# Reshaping a minibinder against 3-hydroxyacyl-ACP dehydratase

The target is 3-hydroxyacyl-ACP dehydratase from Cytophagales.

Target sequence: MLRNKFYDAVPVMKDGEITATVTFQKDHPVFAGHFPGNPVVPGVCMIQIVRELLEDSLNMQLQLRTGDNIKFLNVINPIDTPAVVASIHTVVTDDGVEVQATFSQATVSYFKFKGSFVKL

Starting binder sequence: GEEEIEEIYEALIELSQNSKNSKVKEYAREALELFEEYSRSSRSESSLKALYFLLFLRSSPAFSSDADNSEDIAELYNLNILVFERYYN

Structure prediction before any mutation:
Amino acid sequence: MLRNKFYDAVPVMKDGEITATVTFQKDHPVFAGHFPGNPVVPGVCMIQIVRELLEDSLNMQLQLRTGDNIKFLNVINPIDTPAVVASIHTVVTDDGVEVQATFSQATVSYFKFKGSFVKL
Amino acid sequence: GEEEIEEIYEALIELSQNSKNSKVKEYAREALELFEEYSRSSRSESSLKALYFLLFLRSSPAFSSDADNSEDIAELYNLNILVFERYYN
């Protein structure tokens, strides 16, 4: 669980869309090594944030089944970009959820993800 | 523990040999080289954390693609987040 250690967020769900302001904890130990003098939010952490926001909003336990399209459009340095807006569109299926997610701030898009999760 | 290390190693071998995604194969091959370097070292907990940290750092290029094999991307993610949760979080 990265929430409350790597980032903070309060997701709100409406009509199959989850929205949250994701605020990164810039002092997290991973940033000392990723990268020294130039902290960068790891791509795998962005996918995990999507999973955690889904799990909380849907009251499910999930595992990533497919990463169908993943784009890291702009680097997130948590010093320069302390927060992003997550927008997650969901389609609940018999055995899980299909998602399309973006992280953005103002007019800048940082991350786009399309994939599926299986319910555990 | 040592069971998790063996699981990670076996997953990396499978990906290096059988993944249809060339970026995943390249990541897995490079990660195996780092794993072999760890095996030659003291195998201390700090060395293990350094190895997992390097594997975690190298994952980003593999995820930034229109990958043909989306299940291999998911396996790589599941492996990396297991490491992150265990050793960095």

All structures and binding effects here come from computation, and none has been measured.

## Candidate 1

The starting binder, our first template, receives p.Leu57Met, p.Ser65Tyr, p.Ser70Leu and p.Asn89Thr. Leu57 rests on target His34 and Phe35, and Ser65 grazes target Ile70. Ser70 hydrogen-bonds to target Gly67 and Asp68, and Asn89 to target Met1 and His28.

This binder is predicted to engage the target less tightly than the template, which stays. No reliable pose emerges, so lost hydrogen bonds are only a possible cause.

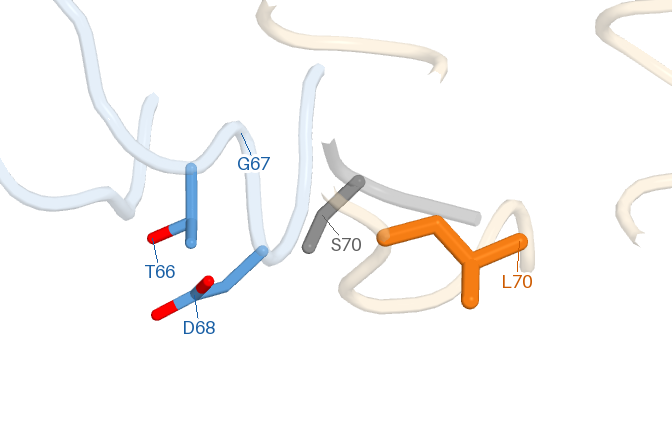
The p.Ser70Leu site beside target Thr66, Gly67 and Asp68, with the old side chain gray, the new one orange and target residues blue. Throughout, dashed lines are the polar contacts of just the one model drawn; only those that persist from model to model count as bonds in the text.

## Candidate 2

The change p.Tyr88Phe removes a hydroxyl from helix 4, where Tyr88 only brushes target His28.

The model makes this a better binder, and it becomes the template. Phe88 packs against target Val30, and its backbone hydrogen-bonds to target His28. The less polar ring probably suits the valine's greasy surface.

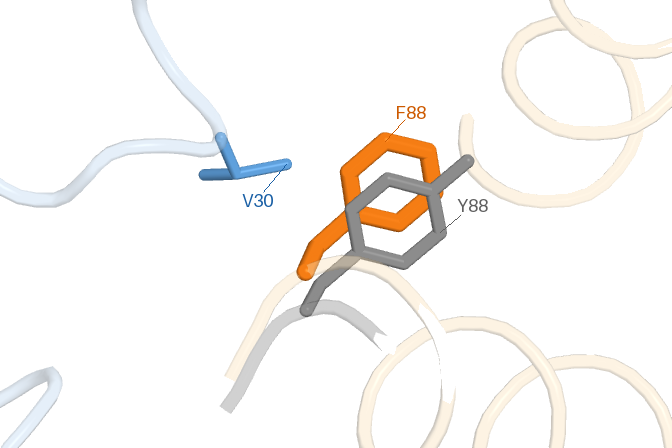
The p.Tyr88Phe site with target Val30.

## Candidate 3

Next come p.Ile73Leu and p.Ile81Tyr, both in helix 4. Ile73 skims target Gly67 and Ile70, while Ile81 lies against target Leu2, Val44 and Gln48.

Under these changes, predicted affinity holds about steady, and the template stays. Leu73 packs more fully, and Tyr81 hydrogen-bonds to the target's Met1 backbone but gives up target Val44. Gains and losses may cancel.

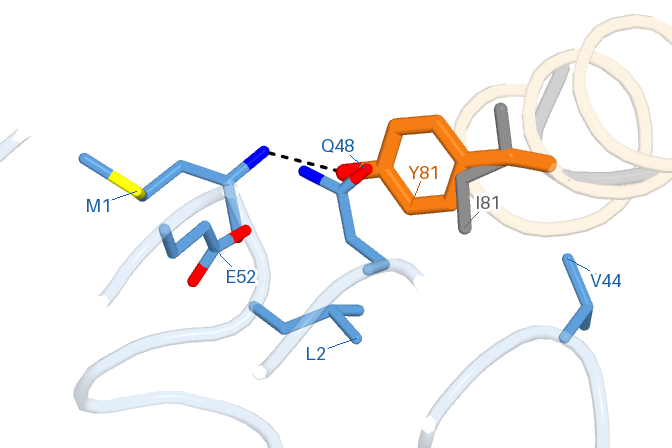
The p.Ile81Tyr site with target Met1, Leu2, Val44, Gln48 and Glu52.

## Candidate 4

Here the changes are p.Phe53Tyr, p.Asn78Ala and p.Glu85Phe. Phe53 has no stable contact in this template, and Asn78 grazes target Gln63 and Leu64. Glu85 hydrogen-bonds to the target's Met1 backbone and touches target Leu2, but sits near the like charge of target Glu52.

Following these changes, the binder is expected to bind far less tightly, so the template stays. Without a dependable pose, contacts cannot explain the drop.

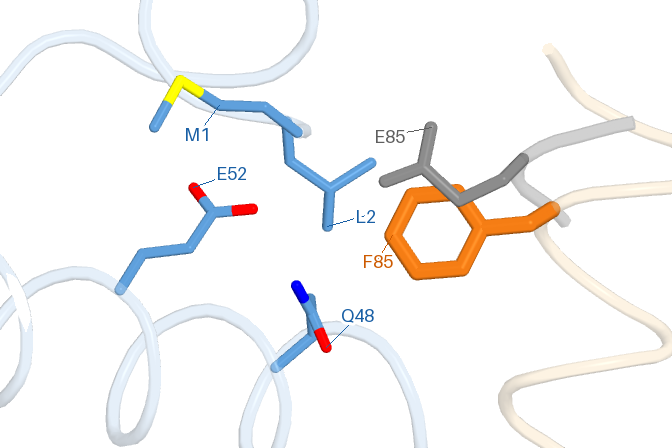
The p.Glu85Phe site with target Met1, Leu2, Gln48 and Glu52.

## Candidate 5

This candidate pairs p.Ala74Leu with p.Glu85Tyr. Ala74 packs on the target strand at Leu64 and Arg65, and Glu85 sits against target Met1 and Leu2.

The pair seems to hurt predicted binding and is dropped. The pose is again uncertain. Leucine might crowd the strand, but the tyrosine could equally be responsible.

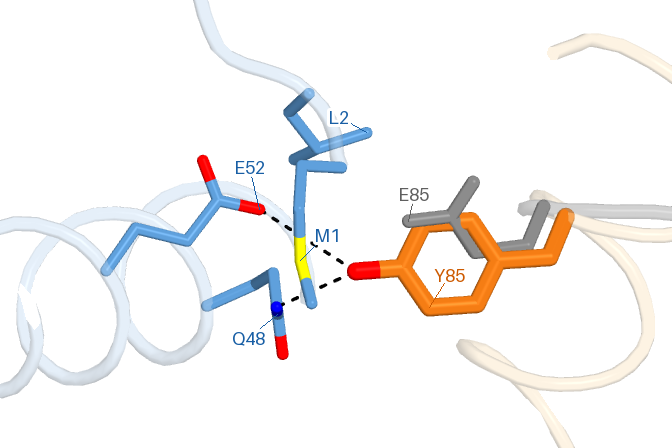
The p.Glu85Tyr site with target Met1, Leu2, Gln48 and Glu52.

## Candidate 6

The single change p.Ala74Val puts a small branched side chain where alanine meets target Leu64 and Arg65.

This binder engages the target about as tightly as the template in the model, and the template stays. Val74 touches target Leu64 and Thr66, and the pose shifts. Binder Ser60 gains a hydrogen bond to target His34, while binder Ser70 loses its bonds to target Gly67 and Asp68, apparently an even trade.

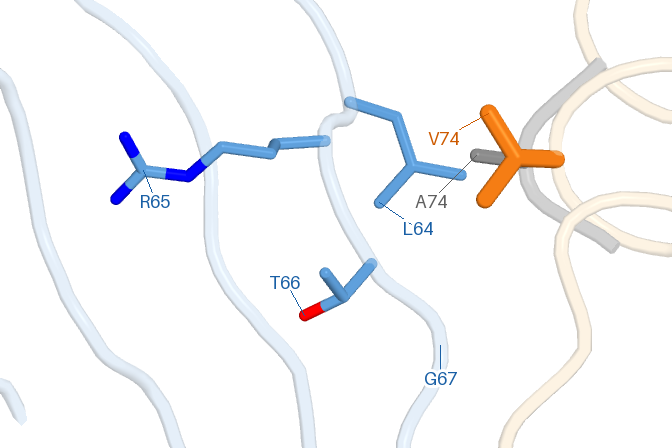
The p.Ala74Val site with target Leu64, Arg65, Thr66 and Gly67.

## Candidate 7

Now we have p.Tyr52Gln, p.Phe56Tyr and p.Asn89Leu. In helix 3, Tyr52 lies on target Gly33 and His34, and Phe56 on target Phe35. The terminal Asn89 hydrogen-bonds to target Met1 and His28.

Relative to the template, this is a poorer predicted binder and is set aside. No trustworthy pose results. Losing a ring, adding a hydroxyl or removing the terminal side-chain amide could each matter.

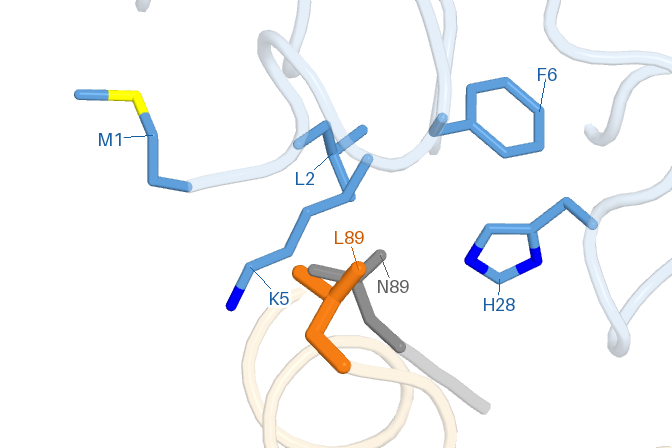
The p.Asn89Leu site with target Met1, Leu2, Lys5, Phe6 and His28.

## Candidate 8

This candidate combines p.Ser60Asn, p.Ala67Thr, p.Ala74Val and p.Glu85Phe. Ser60 has no lasting contact, and Ala67 brushes target Asp68. Ala74 meets target Leu64 and Arg65, while Glu85 touches target Met1 and Leu2, near Glu52.

Computed affinity goes up, and all four changes enter the template. Asn60 reaches target Phe72, Thr67 makes no steady contact, and Val74 keeps alanine's partners. Phe85 covers target Met1, Leu2 and Gln48. Elsewhere, binder Ser64 hydrogen-bonds to the target's Ile70 backbone, and binder Tyr77 to target Arg51.

Replacing charge repulsion with packing at binder position 85 plausibly helps. However, the same change was in candidate 4, so context matters, and no single change can take the credit.

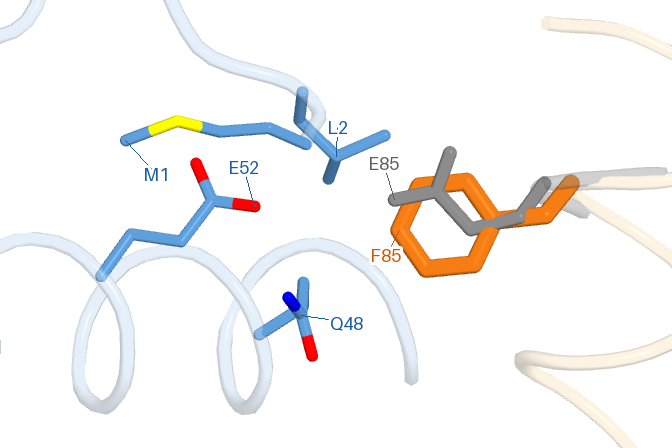
The p.Glu85Phe site among target Met1, Leu2, Gln48 and Glu52.

## Candidate 9

Now p.Phe56Tyr is tried alone. In this template, Phe56 packs against target His34.

The binder is expected to bind much less tightly, and the template keeps phenylalanine. Tyr56 holds no stable contact with the target. The hydroxyl may be costly to bury or hard to fit, which could also have contributed in candidate 7.

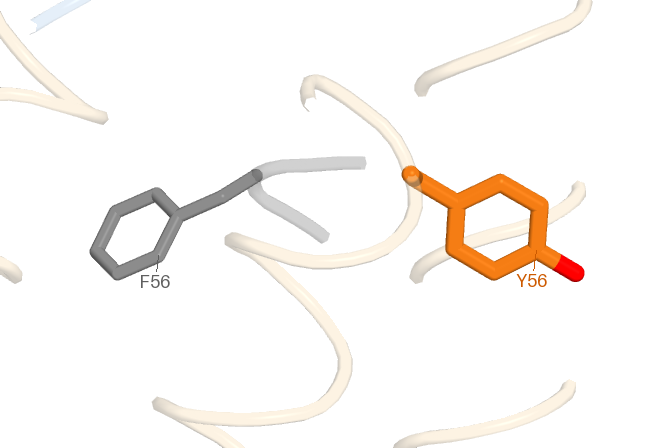
The p.Phe56Tyr site, with the old binder laid onto the new pose and no target residue close enough to draw.

## Candidate 10

The changes p.Leu54Gly and p.Ile73Val both shorten side chains. Leu54 makes no steady target contact, and Ile73 skims target Gly67 and Ile70.

Together they seem to hurt modelled binding, and neither is kept. Contacts at both positions are unchanged and explain little. Glycine may loosen helix 3, and valine may support helix 4 less well.

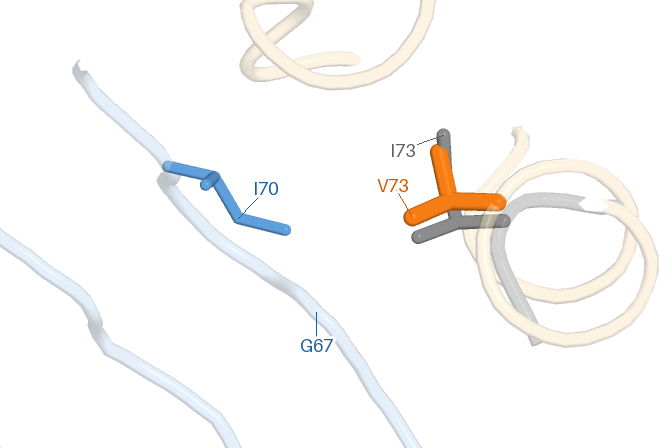
The p.Ile73Val site with target Gly67 and Ile70.

## Candidate 11

The change p.Ser70Pro falls early in helix 4, where Ser70 rests on target Thr66.

This binder is predicted to engage the target far less tightly than the template, which stays. Pro70 only grazes target Gly67, the pose shifts, and binder Phe53 comes off target Val30, Gly33 and His34. Proline's rigid ring probably alters how the helix sits, with effects across the interface.

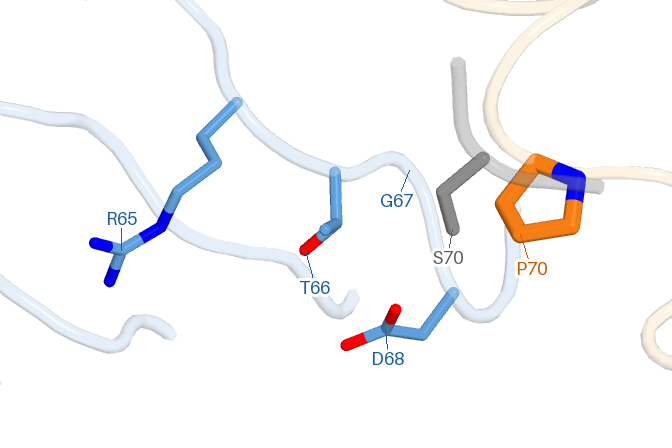
The p.Ser70Pro site with target Arg65, Thr66, Gly67 and Asp68.

## Candidate 12

Here p.Pro61Asp accompanies p.Asn80Met. Pro61, in helix 3, has no stable target contact, while Asn80, in helix 4, touches target Val44.

The pair makes a better predicted binder and is carried forward. Asp61 also stays off the target, and Met80 offers target Val44 a nonpolar partner. Binder Phe53, Phe56 and Leu57 gain target Phe35, Pro42 and Val40, respectively, though Phe56 leaves target His34. Better hydrophobic matching, a helix relaxed by losing proline, or both may be at work.

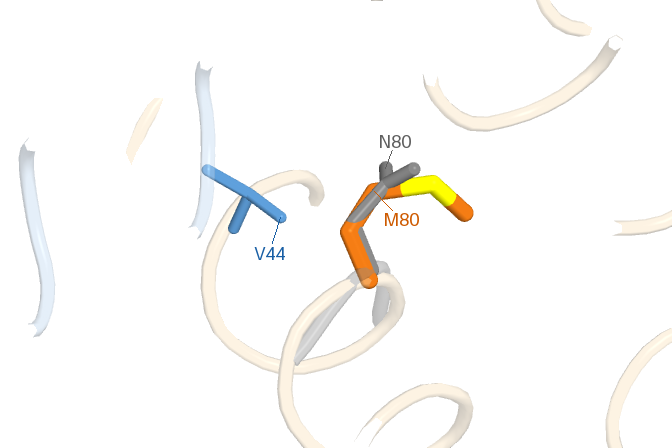
The p.Asn80Met site with target Val44.

## Candidate 13

The change p.Phe63Tyr alters a helix 3 ring nestled among target Val44, Ile47, Ile70 and Phe72.

Predicted affinity goes down, and the template stays. Tyr63 loses target Val44, and binder Leu57 leaves target Val40. This nonpolar pocket appears to offer a hydroxyl nothing in return for shedding water.

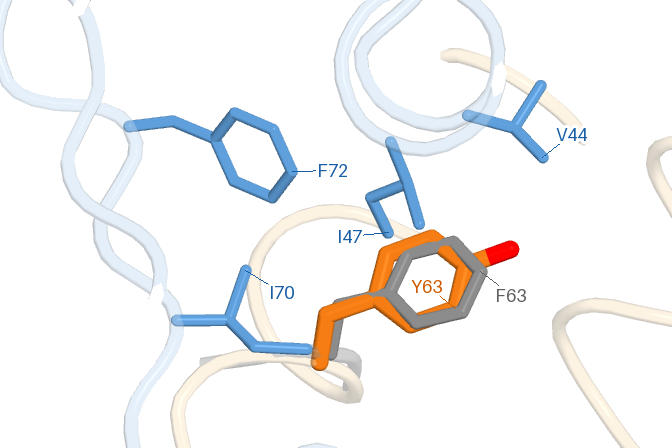
The p.Phe63Tyr site with target Val44, Ile47, Ile70 and Phe72.

## Candidate 14

This candidate carries p.Phe53Tyr, p.Ile73Val and p.Ile81Met. Phe53 lies on target Gly33 and Phe35, Ile73 skims target Gly67 and Ile70, and Ile81 packs on target Val44 and Gln48.

The binder is expected to bind less tightly, so the template stays. Tyr53 touches target Val30, Gly33 and His34, Met81 adds target Leu2, and Val73 only brushes target Ile70. These contacts do not obviously explain the decline, although candidate 10 also contained Val73.

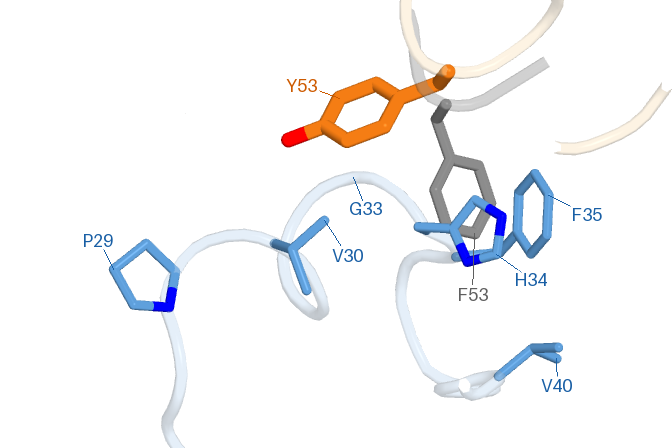
The p.Phe53Tyr site with target Pro29, Val30, Gly33, His34, Phe35 and Val40.

## Candidate 15

This time p.Phe53Tyr and p.Ile81Met come with p.Glu71Gly. Phe53 starts on target Gly33 and Phe35, Ile81 on target Val44 and Gln48, and Glu71 has no steady contact.

This combination seems to help predicted binding and becomes the template. Tyr53 packs on target Val30, His34 and Phe35 and hydrogen-bonds to the target's Val40 backbone. Met81 again reaches target Leu2, while Gly71 stays clear of the target.

Unlike the tyrosines tried at binder positions 56 and 63, this one finds a polar partner. Still, the difference from candidate 14 lies in keeping Ile73, introducing Gly71, or both, so Tyr53 and Met81 appear to depend on their surroundings.

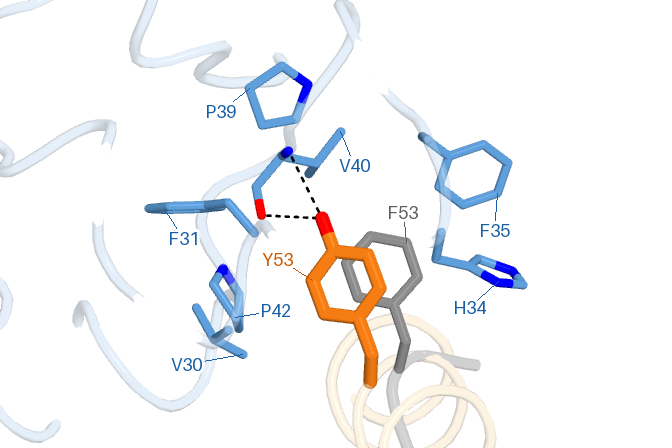
The p.Phe53Tyr site with target Val30, Phe31, His34, Phe35, Pro39, Val40 and Pro42.

## Candidate 16

The changes p.Leu57Phe and p.Ser64Asn enlarge two helix 3 residues. Leu57 packs on target Val40 and Pro42, and Ser64 hydrogen-bonds to the target's Ile70 backbone.

In the model, this binder engages the target far less tightly than the template, which stays. Phe57 loses target Pro42, Asn64 bonds to the target's Phe72 backbone instead, and binder Tyr53 loses its bond to target Val40. Either larger side chain may push the helix out of position.

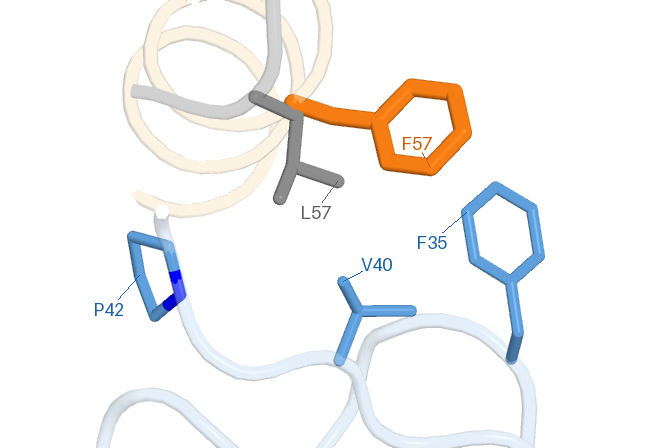
The p.Leu57Phe site with target Phe35, Val40 and Pro42.

## Candidate 17

The change p.Phe88Ser removes the ring that covers target Val30, at a position whose backbone bonds to target His28.

Relative to the template, this is a poorer predicted binder and is not kept. Ser88 merely grazes target His28 and Pro29. Binder Tyr87 picks up target Val30, but binder Tyr53 loses target Val30 and Val40, and binder Met81 loses target Leu2. Together with candidate 2, this suggests the position needs nonpolar bulk.

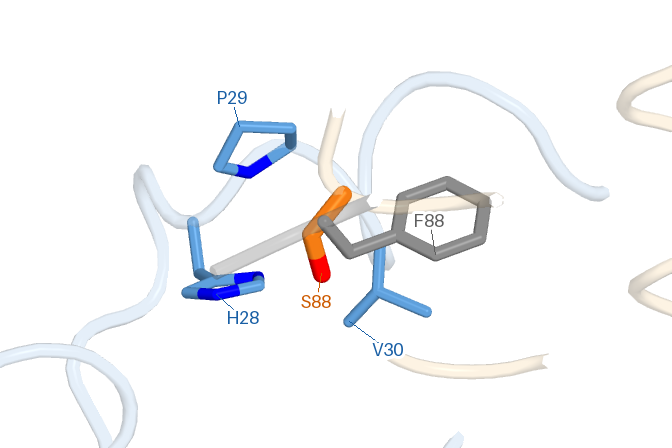
The p.Phe88Ser site with target His28, Pro29 and Val30.

## The final design

The best design is candidate 15, which also inherits the changes of candidates 2, 8 and 12. It is predicted to bind far better than the starting binder, with a confidently modelled interface.

Final sequence: GEEEIEEIYEALIELSQNSKNSKVKEYAREALELFEEYSRSSRSESSLKALYYLLFLRSNDAFSSDTDNSGDIVELYNLMMLVFFRYFN

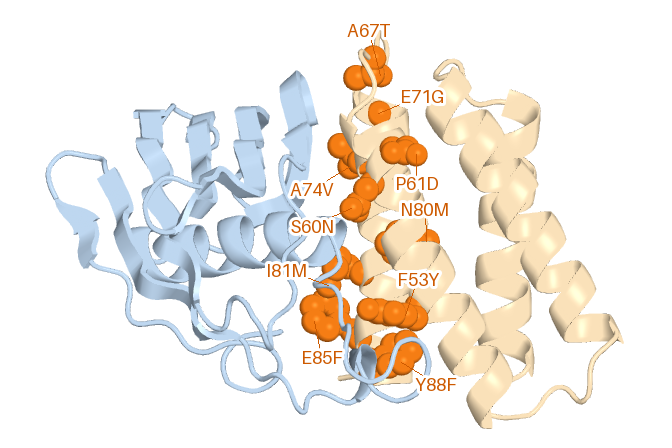
The final complex, with the target pale blue, the binder pale orange and side chains that differ from the start as orange spheres.

## What this target wants

The predictions favor a largely hydrophobic face on binder helices 3 and 4. On helix 3, Phe63 fills the pocket of target Val44, Ile47, Ile70 and Phe72, while Phe56 and Leu57 cover target Val30, Val40 and Pro42. On helix 4, Met80 and Met81 meet target Val44, and Phe84, Phe85 and Phe88 spread over the patch around target Leu2, His28 and Val30. Phe84 was never varied, so its importance is inferred from contacts.

Polar groups are favored where they have partners. Binder Tyr53, Asn60, Ser64 and Asn89 bond to the target backbone at Val40, Gly43, Ile70 and Met1, respectively, and binder Tyr77 to target Gln48 and Arg51. Along the target's Leu64 to Thr66 strand, compact side chains fit: serine at binder position 70, and alanine or valine at 74.

On the binder, the predictions most clearly disfavor tyrosine at 56 or 63, proline at 70, and serine or tyrosine in place of Phe88. More tentatively, since these changes came only in combinations, they argue against enlarging Leu57 or Ser64, shortening Ile73, or placing an acid at 85 beside target Glu52.